# Antibody Fv recognition of a pentapeptide repeat-containing protein

Target, a pentapeptide repeat-containing protein from Sar (possibly a single domain of it): MAEGTFKKVNFKEAVLSKAYAKAADFEGADFSNAVVDRVSFDGSNLKGSIFSNAVLSGTSFVGADLTDSDFTDTYMGEFNLRELCKNPTLKGTNPVTQAPTKESAGCK

Starting Fv, numbered sequentially along each chain: VH: EVQLQESGPSLVKPSQTLSLTCSVTGDSSTNQALNWIRKFPGNKLEYMGYIVIGDFTGYNPSLESRISITRDTSKNQYYLQLNSVTTEDTATYFCARVLLRLGLAYWGQGTTLTVSS VL: QAVVTQESALTTSPGETVTLTCRSSTGAGTLSYFANWVQEKPDHLFTGLIGGTTNRVPGVPARFSGSLIGDKAALTITGAQTEDEAIYFCALRYGSLWVFGGGTKLTVL

Predicted starting complex, target first:
Amino acid sequence: MAEGTFKKVNFKEAVLSKAYAKAADFEGADFSNAVVDRVSFDGSNLKGSIFSNAVLSGTSFVGADLTDSDFTDTYMGEFNLRELCKNPTLKGTNPVTQAPTKESAGCK
Amino acid sequence: EVQLQESGPSLVKPSQTLSLTCSVTGDSSTNQALNWIRKFPGNKLEYMGYIVIGDFTGYNPSLESRISITRDTSKNQYYLQLNSVTTEDTATYFCARVLLRLGLAYWGQGTTLTVSS
Amino acid sequence: QAVVTQESALTTSPGETVTLTCRSSTGAGTLSYFANWVQEKPDHLFTGLIGGTTNRVPGVPARFSGSLIGDKAALTITGAQTEDEAIYFCALRYGSLWVFGGGTKLTVL
């Protein structure tokens, strides 16, 4: 999956455990209810992506573009949530779900 | 319709491990969390933890050293263990299903567990 | 850890509109999106009412609504009925875990 193009791809309920998804284009991709644990999205375009109810345990978003993403009801550990919340692109509102991005992740 | 039912012993002695089962029926929903909550005498609720698909768990920090949540997908059953119990663990124990954007939507009827000599 | 604060008790009458509130020590951002309301009736009968601050659980009567009022989440019962006498808990999702308020006992006289 690394460096690939997956704009608006439907990954609903997919099992992507330990996938290497670095520096790829996932703009508008839908990961709702997916198992996305221990995945690297480092440097990826995740603008407008949807992770509603996804399992994100051990997944990294370092350097990813999270603008307008939806993290509603995701599952991740406290360390990973803290790192997610430091991402300066974690802002905006998802155009499909209308979820407010930063609030959907549960950041303070 | 989704139904949750807790079961297990009603009495456990101090220092032992309590073990409870949550049986889920009528549920064809997605892989959403199964949660354990307890209600103390005096009406205080405490969230205990969750398990999701892939067997990932999250626990209330106050219980982390003593708690274990597991599941058996073939039986659609979920299990709570709490080690080294004291009388302070006397409570009614509930399992609850989280639904996307609806929170803790469906609860079991609860099972009361007393910790006493 | 967050502290979730609710009124300890409220009294209303049949047909009246009553609003219960919920505040978090961590501020309004989490309340705007993750506030939950559950109802407890006698003999430990818990029912989810509202999730995600505003979303009514299927089967919950339309007289129950959730909203954000200022820095508080609110549960409004429009046209309260005698069967609405119960304890109402606010729950807040924080880092994949839930934190409960102390509950509001609603009396309908």

The structures here are computed, and every binding outcome is a prediction from a modelled interface rather than a measurement.

## CDR-H2 and the VL loops

Trial 1 makes VH Y50L and VL R93K. VH Y50 rests against Y75 (residues without a VH or VL label are the target's), while VL R93 lies against D73 and hydrogen-bonds to the T74 backbone. Predicted binding is essentially unchanged, so the starting design remains the current lead. The leucine still reaches Y75, and the lysine trades the backbone bond for a salt bridge with D73. Keeping a hydrophobic group and a positive charge in these places may be enough.

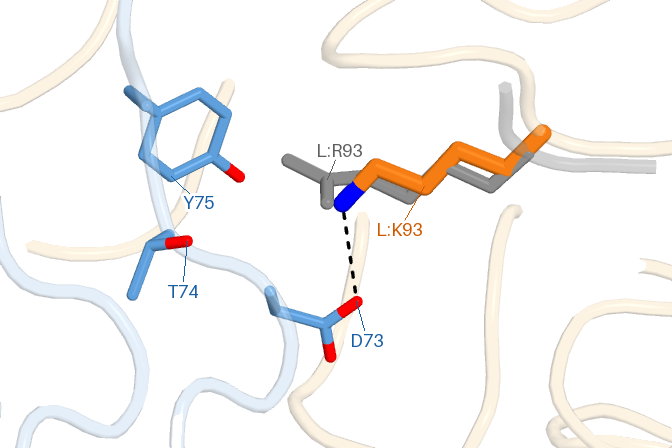
VL R93K near D73, T74 and Y75, with the old side chain in gray, the new one in orange and target residues in blue. Dashes in these pictures mark polar contacts in a single prediction; the description keeps to bonds found in a majority of the models.

Trial 2 pairs VH F56M with VL G29E. The phenylalanine lies over D37 and S57, and the glycine only grazes E103. The modelled interface deteriorates. Methionine keeps S57 but loses D37, the glutamate meets E103, and VH L100 and VH R101 let go of D73. Either losing the flat ring or bringing like charges together could be responsible.

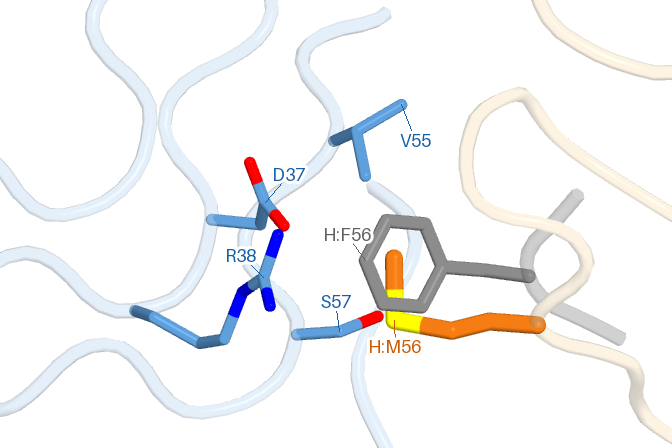
VH F56M near D37, R38, V55 and S57.

Trial 3, VH Y50N/F56R, replaces the rings that touch Y75 and the D37/S57 patch. Predicted binding is greatly reduced, and the Fv cannot be placed reliably. With no trustworthy contacts to read, one can only infer that polar side chains make poor substitutes for this pair of aromatics.

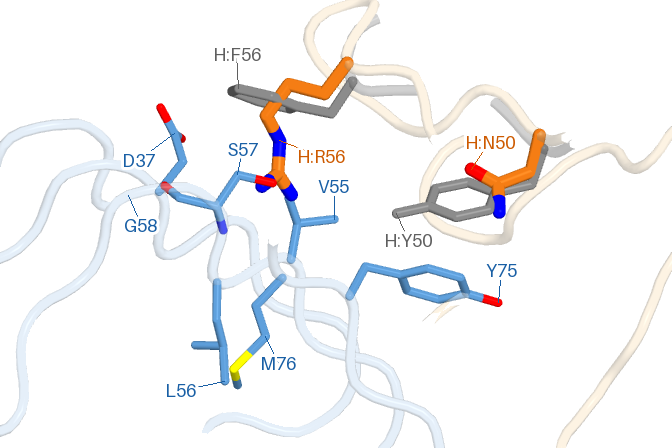
VH Y50N/F56R laid onto the earlier design's pose, near D37, V55, S57 and Y75.

In trial 4, VL R93N/G95Y alters the arginine at D73 and T74 and a glycine that just brushes M76 and L81. The modelled interface deteriorates severely, leaving no dependable pose. Asparagine lacks arginine's reach and charge, and tyrosine may not fit where glycine sat, but the two effects cannot be separated.

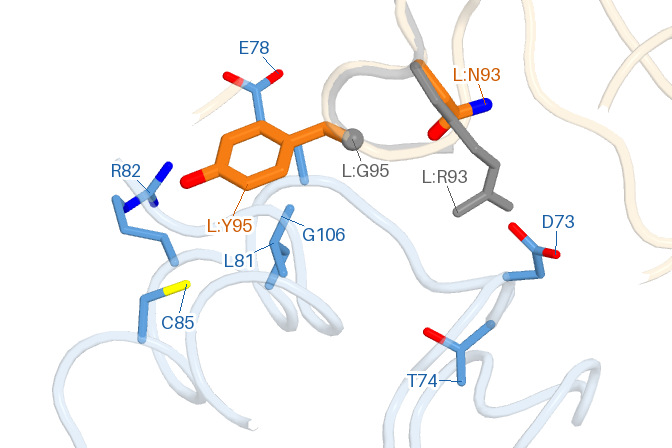
VL R93N/G95Y laid onto the earlier design's pose, near D73, T74, E78 and L81.

## The target's D73 to M76 stretch and its surroundings

Trial 5 introduces VL F34H/S96M. The phenylalanine contacts S104, and the serine hydrogen-bonds to the backbone of T74 and M76. Predicted binding is improved, and this variant becomes the current lead. Histidine stays against S104 and adds a hydrogen bond to the E103 backbone, while methionine gives up the serine's bonds to nestle against Y75, M76 and L81. VH N31 also gains backbone partners at N33 and A34. The new polar contacts or the added hydrophobic burial could each explain the gain.

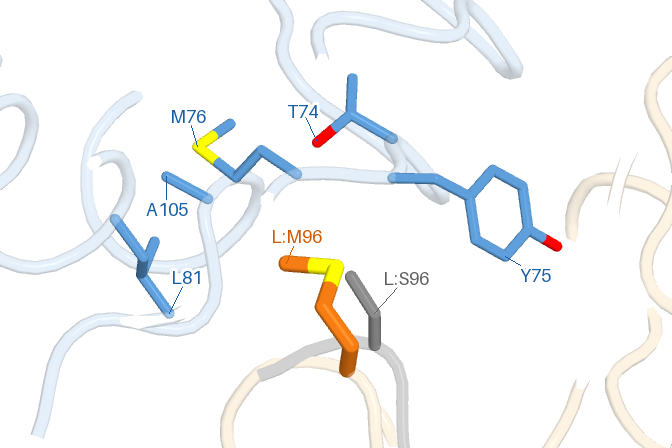
VL S96M near T74, Y75, M76 and L81.

Trial 6 combines VH Q32T with VL R93I. In the current lead, the glutamine scarcely reaches N53, whereas the arginine forms a salt bridge with D73 alongside its bond to T74. Predicted binding falls sharply, and no credible placement emerges. The arginine is the likelier loss, since an isoleucine side chain offers neither charge nor a hydrogen-bond donor.

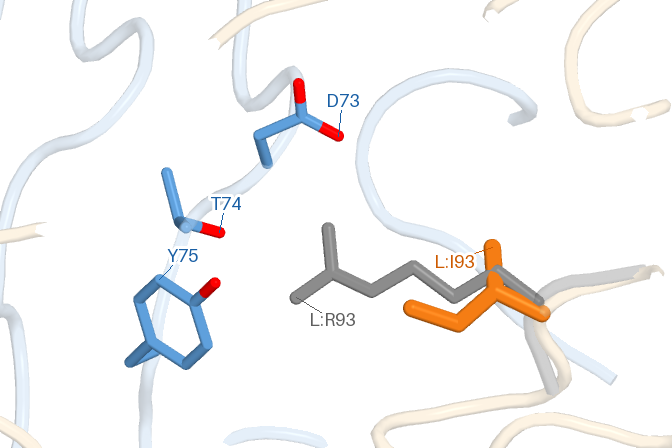
VL R93I near D73, T74 and Y75.

Trial 7 makes VH I53L and VL M96S, changing the isoleucine on V35 and the methionine against Y75, M76 and L81. The modelled interface improves, giving a new lead that carries VH I53L and VL F34H. Leucine keeps V35, the restored serine again bonds to the T74 and M76 backbone, and VL H34 now reaches the S104 backbone too, although VL R93 loses its salt bridge. The methionine is evidently dispensable, but how the gain divides between the edits is unclear.

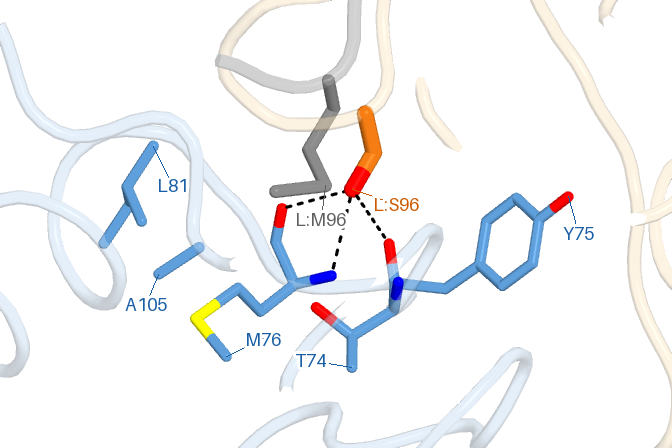
VL M96S near T74, Y75, M76 and L81.

## CDR-L1 and the helix at E103

Trial 8 tests VL S32H/Y33K. The serine is at the fringe of E103. The tyrosine hydrogen-bonds to T72 and spreads across T72, P100, E103 and S104. The result is a large reduction in predicted binding. The pose shifts, lysine retains only P100, the new histidine finds no lasting partner, and CDR-H3 loses its hold on D73. A slender, flexible chain probably cannot cover the surface that the ring does.

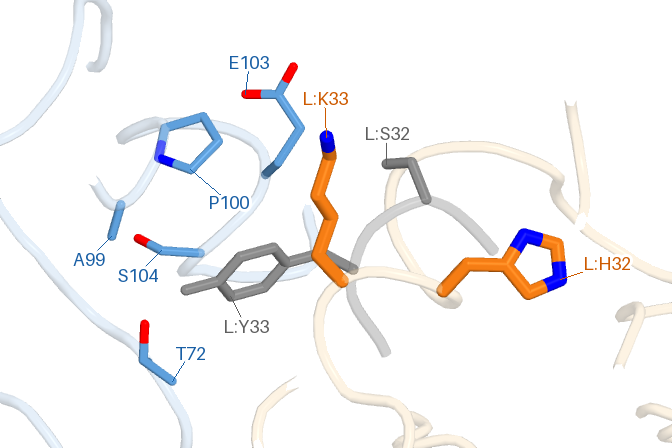
VL S32H/Y33K near T72, P100, E103 and S104.

Trial 9, VL Y33R/Y94F, changes the same tyrosine along with one that touches E78, L81 and K108. The modelled interface deteriorates markedly. Arginine rests on A99 and P100 but misses T72, the phenylalanine makes no persistent contact, and CDR-H3 again releases D73. That shared loss suggests VL Y33 helps position the neighbouring VH loop, though the hydroxyl removed from VL Y94 may matter too.

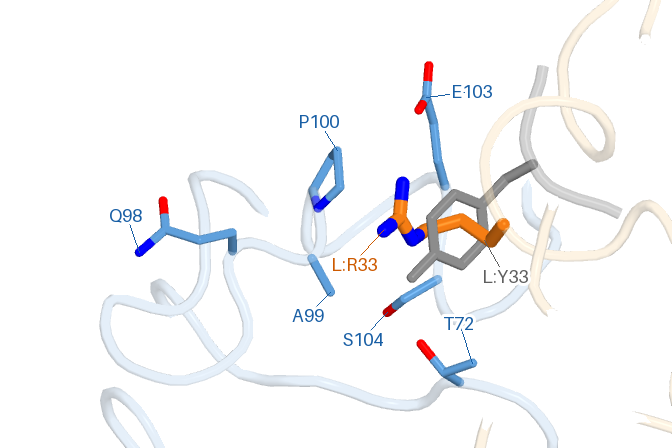
VL Y33R near T72, A99, P100, E103 and S104.

## CDR-H3 and the acidic pair D70 and D73

Trial 10 is a single edit, VH R101H. The arginine forms a salt bridge with D70, and its backbone hydrogen-bonds to D73. Predicted binding is reduced. Histidine preserves the backbone bond and leans on T72, but the salt bridge is gone. With nothing else edited, this points to the value of a long, positively charged side chain facing D70.

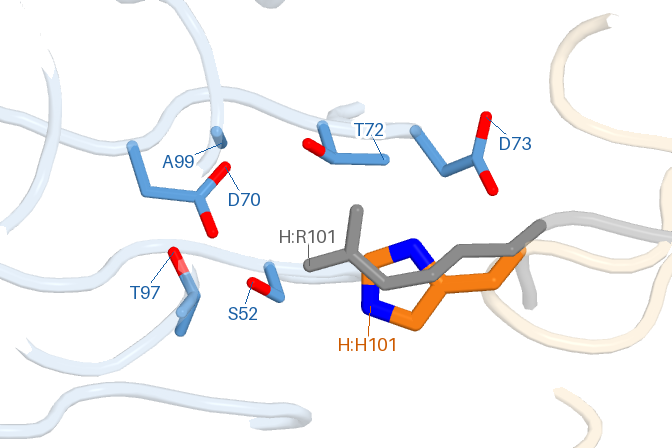
VH R101H near S52, D70, T72 and D73.

Trial 11 pairs VH R101A with VL S32A, replacing that arginine and the serine at the edge of E103. Here the modelled interface deteriorates steeply. VH A101 hardly reaches D73, and VL A32 has no stable contact. Losing both the salt bridge and the backbone bond plausibly explains why this fares worse than histidine, although the VL edit may contribute.

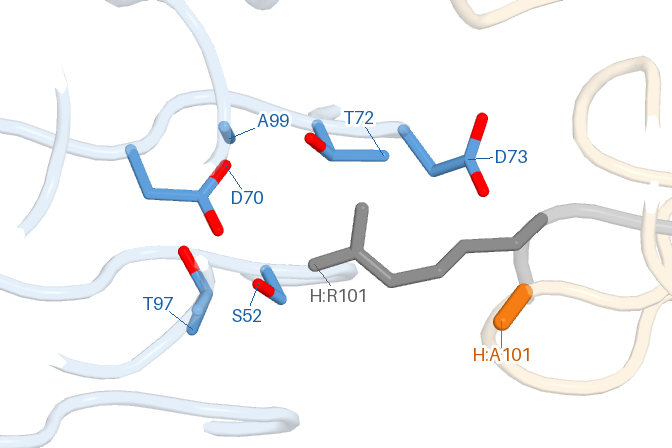
VH R101A near D70, T72 and D73.

## The loops around V55, T72 and Y75

Trial 12 makes VH V52L/F56R. The valine touches V55 and Y75, and the phenylalanine now covers D37, V55 and S57. Predicted binding is reduced relative to the current lead. Leucine keeps only Y75, and VH L53 comes away from V35. Arginine gains a salt bridge with D37 but sits close to R38, so repulsion and lost packing may outweigh the attraction. Because a pose survives here, VH F56R alone seems unlikely to account for the collapse in trial 3.

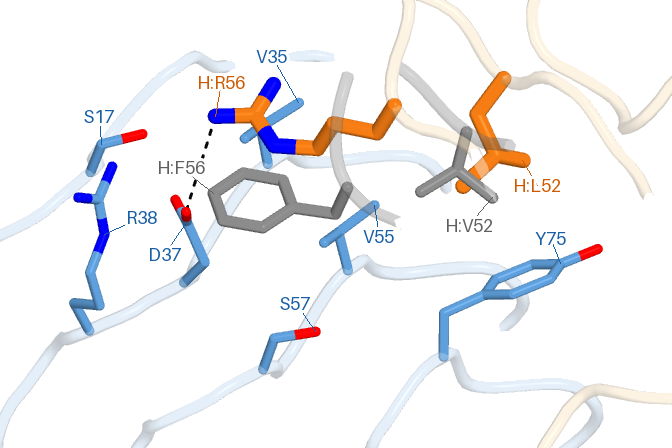
VH V52L/F56R near V35, D37, R38, V55 and Y75.

In trial 13, VH R101Y accompanies VL S96N. The arginine engages D70 and D73, while the serine bonds to the T74 and M76 backbone and touches Y75. The modelled interface deteriorates. Tyrosine hydrogen-bonds to S52 and D70 and contacts T72, and asparagine keeps Y75 and M76 but loses T74. Neutral hydrogen bonds apparently do not replace the D70 salt bridge, though the asparagine may share the cost.

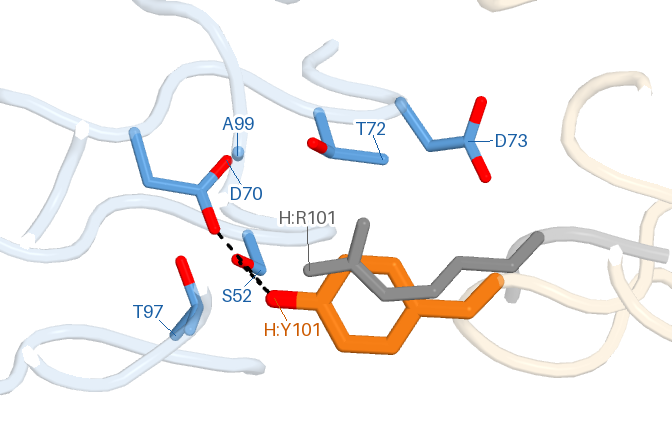
VH R101Y near S52, D70, T72 and D73.

Trial 14, VL Y33E/R93Y, edits the tyrosine spanning T72, P100, E103 and S104 and the arginine at D73 and T74. Predicted binding is far lower, and the model settles on no reliable pose. Removing a positive charge and adding a negative one probably suits this acidic surface badly, and the ring over P100 is lost as well.

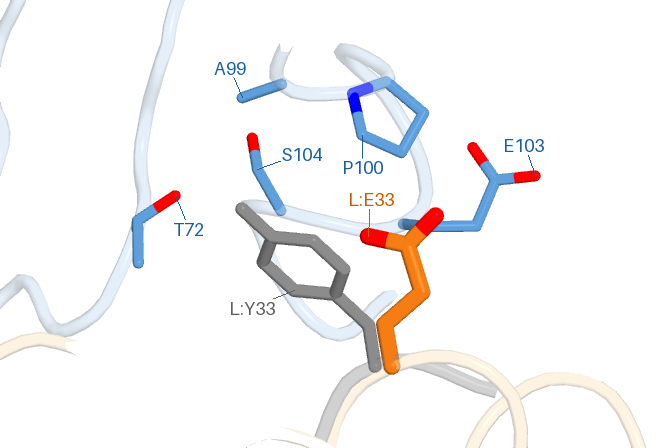
VL Y33E laid onto the earlier design's pose, near T72, P100, E103 and S104.

Trial 15 makes VH V52I alone, enlarging the valine that contacts V55 and Y75. Predicted binding is improved, and the edit is kept. Isoleucine itself touches only Y75, but VH L53 now reaches V55 and VH F56 reaches V35. The extra carbon may settle CDR-H2 more snugly against these valines. Unlike the leucine of trial 12, isoleucine keeps valine's branching next to the backbone, although that trial's second edit blurs the comparison.

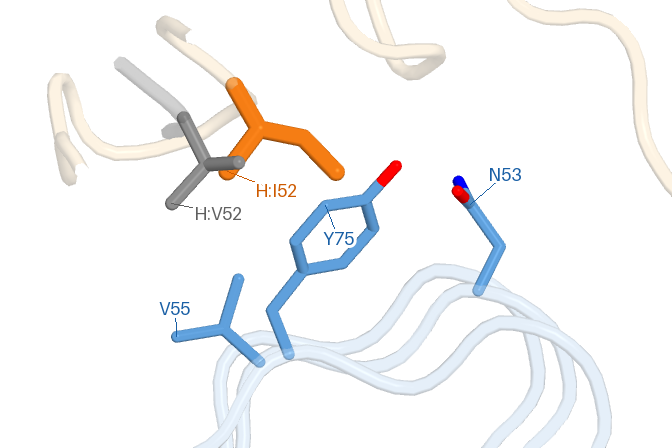
VH V52I near N53, V55 and Y75.

## The interface as a whole

The best design overall carries VH V52I/I53L and VL F34H. Its predicted binding is greatly improved over the start, and its interface is modelled with confidence.

Final Fv: VH: EVQLQESGPSLVKPSQTLSLTCSVTGDSSTNQALNWIRKFPGNKLEYMGYIILGDFTGYNPSLESRISITRDTSKNQYYLQLNSVTTEDTATYFCARVLLRLGLAYWGQGTTLTVSS VL: QAVVTQESALTTSPGETVTLTCRSSTGAGTLSYHANWVQEKPDHLFTGLIGGTTNRVPGVPARFSGSLIGDKAALTITGAQTEDEAIYFCALRYGSLWVFGGGTKLTVL

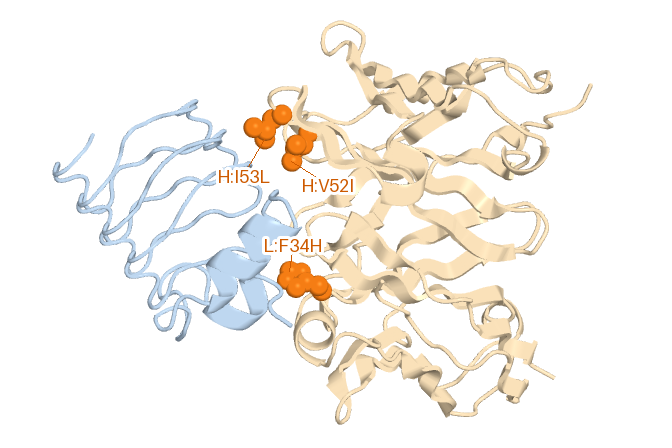
The final complex, with the target in pale blue, the Fv in pale orange and the side chains that differ from the start as orange spheres.

Against V35, V55 and Y75, the predictions favor hydrophobic side chains in CDR-H2: isoleucine at VH 52, leucine at VH 53, phenylalanine at VH 56, and tyrosine or possibly leucine at VH 50. At the acidic centre they favor arginine at VH 101 for D70, and arginine or possibly lysine at VL 93 for D73.

Exposed target backbone is best matched by hydrogen-bonding side chains, with VL S96 at T74 and M76 and VL H34 at E103 and S104. The favored designs also keep tyrosine at VL 33, spanning T72, P100 and the adjoining helix, and at VL 94, which hydrogen-bonds to E78 in the final model.

The predictions argue against neutral replacements for either arginine, charged replacements for VL Y33, an acid facing E103, and a positive charge aimed at D37 with R38 so near. Most of these preferences rest on paired edits, and only those at VH 52 and VH 101 are tested in isolation.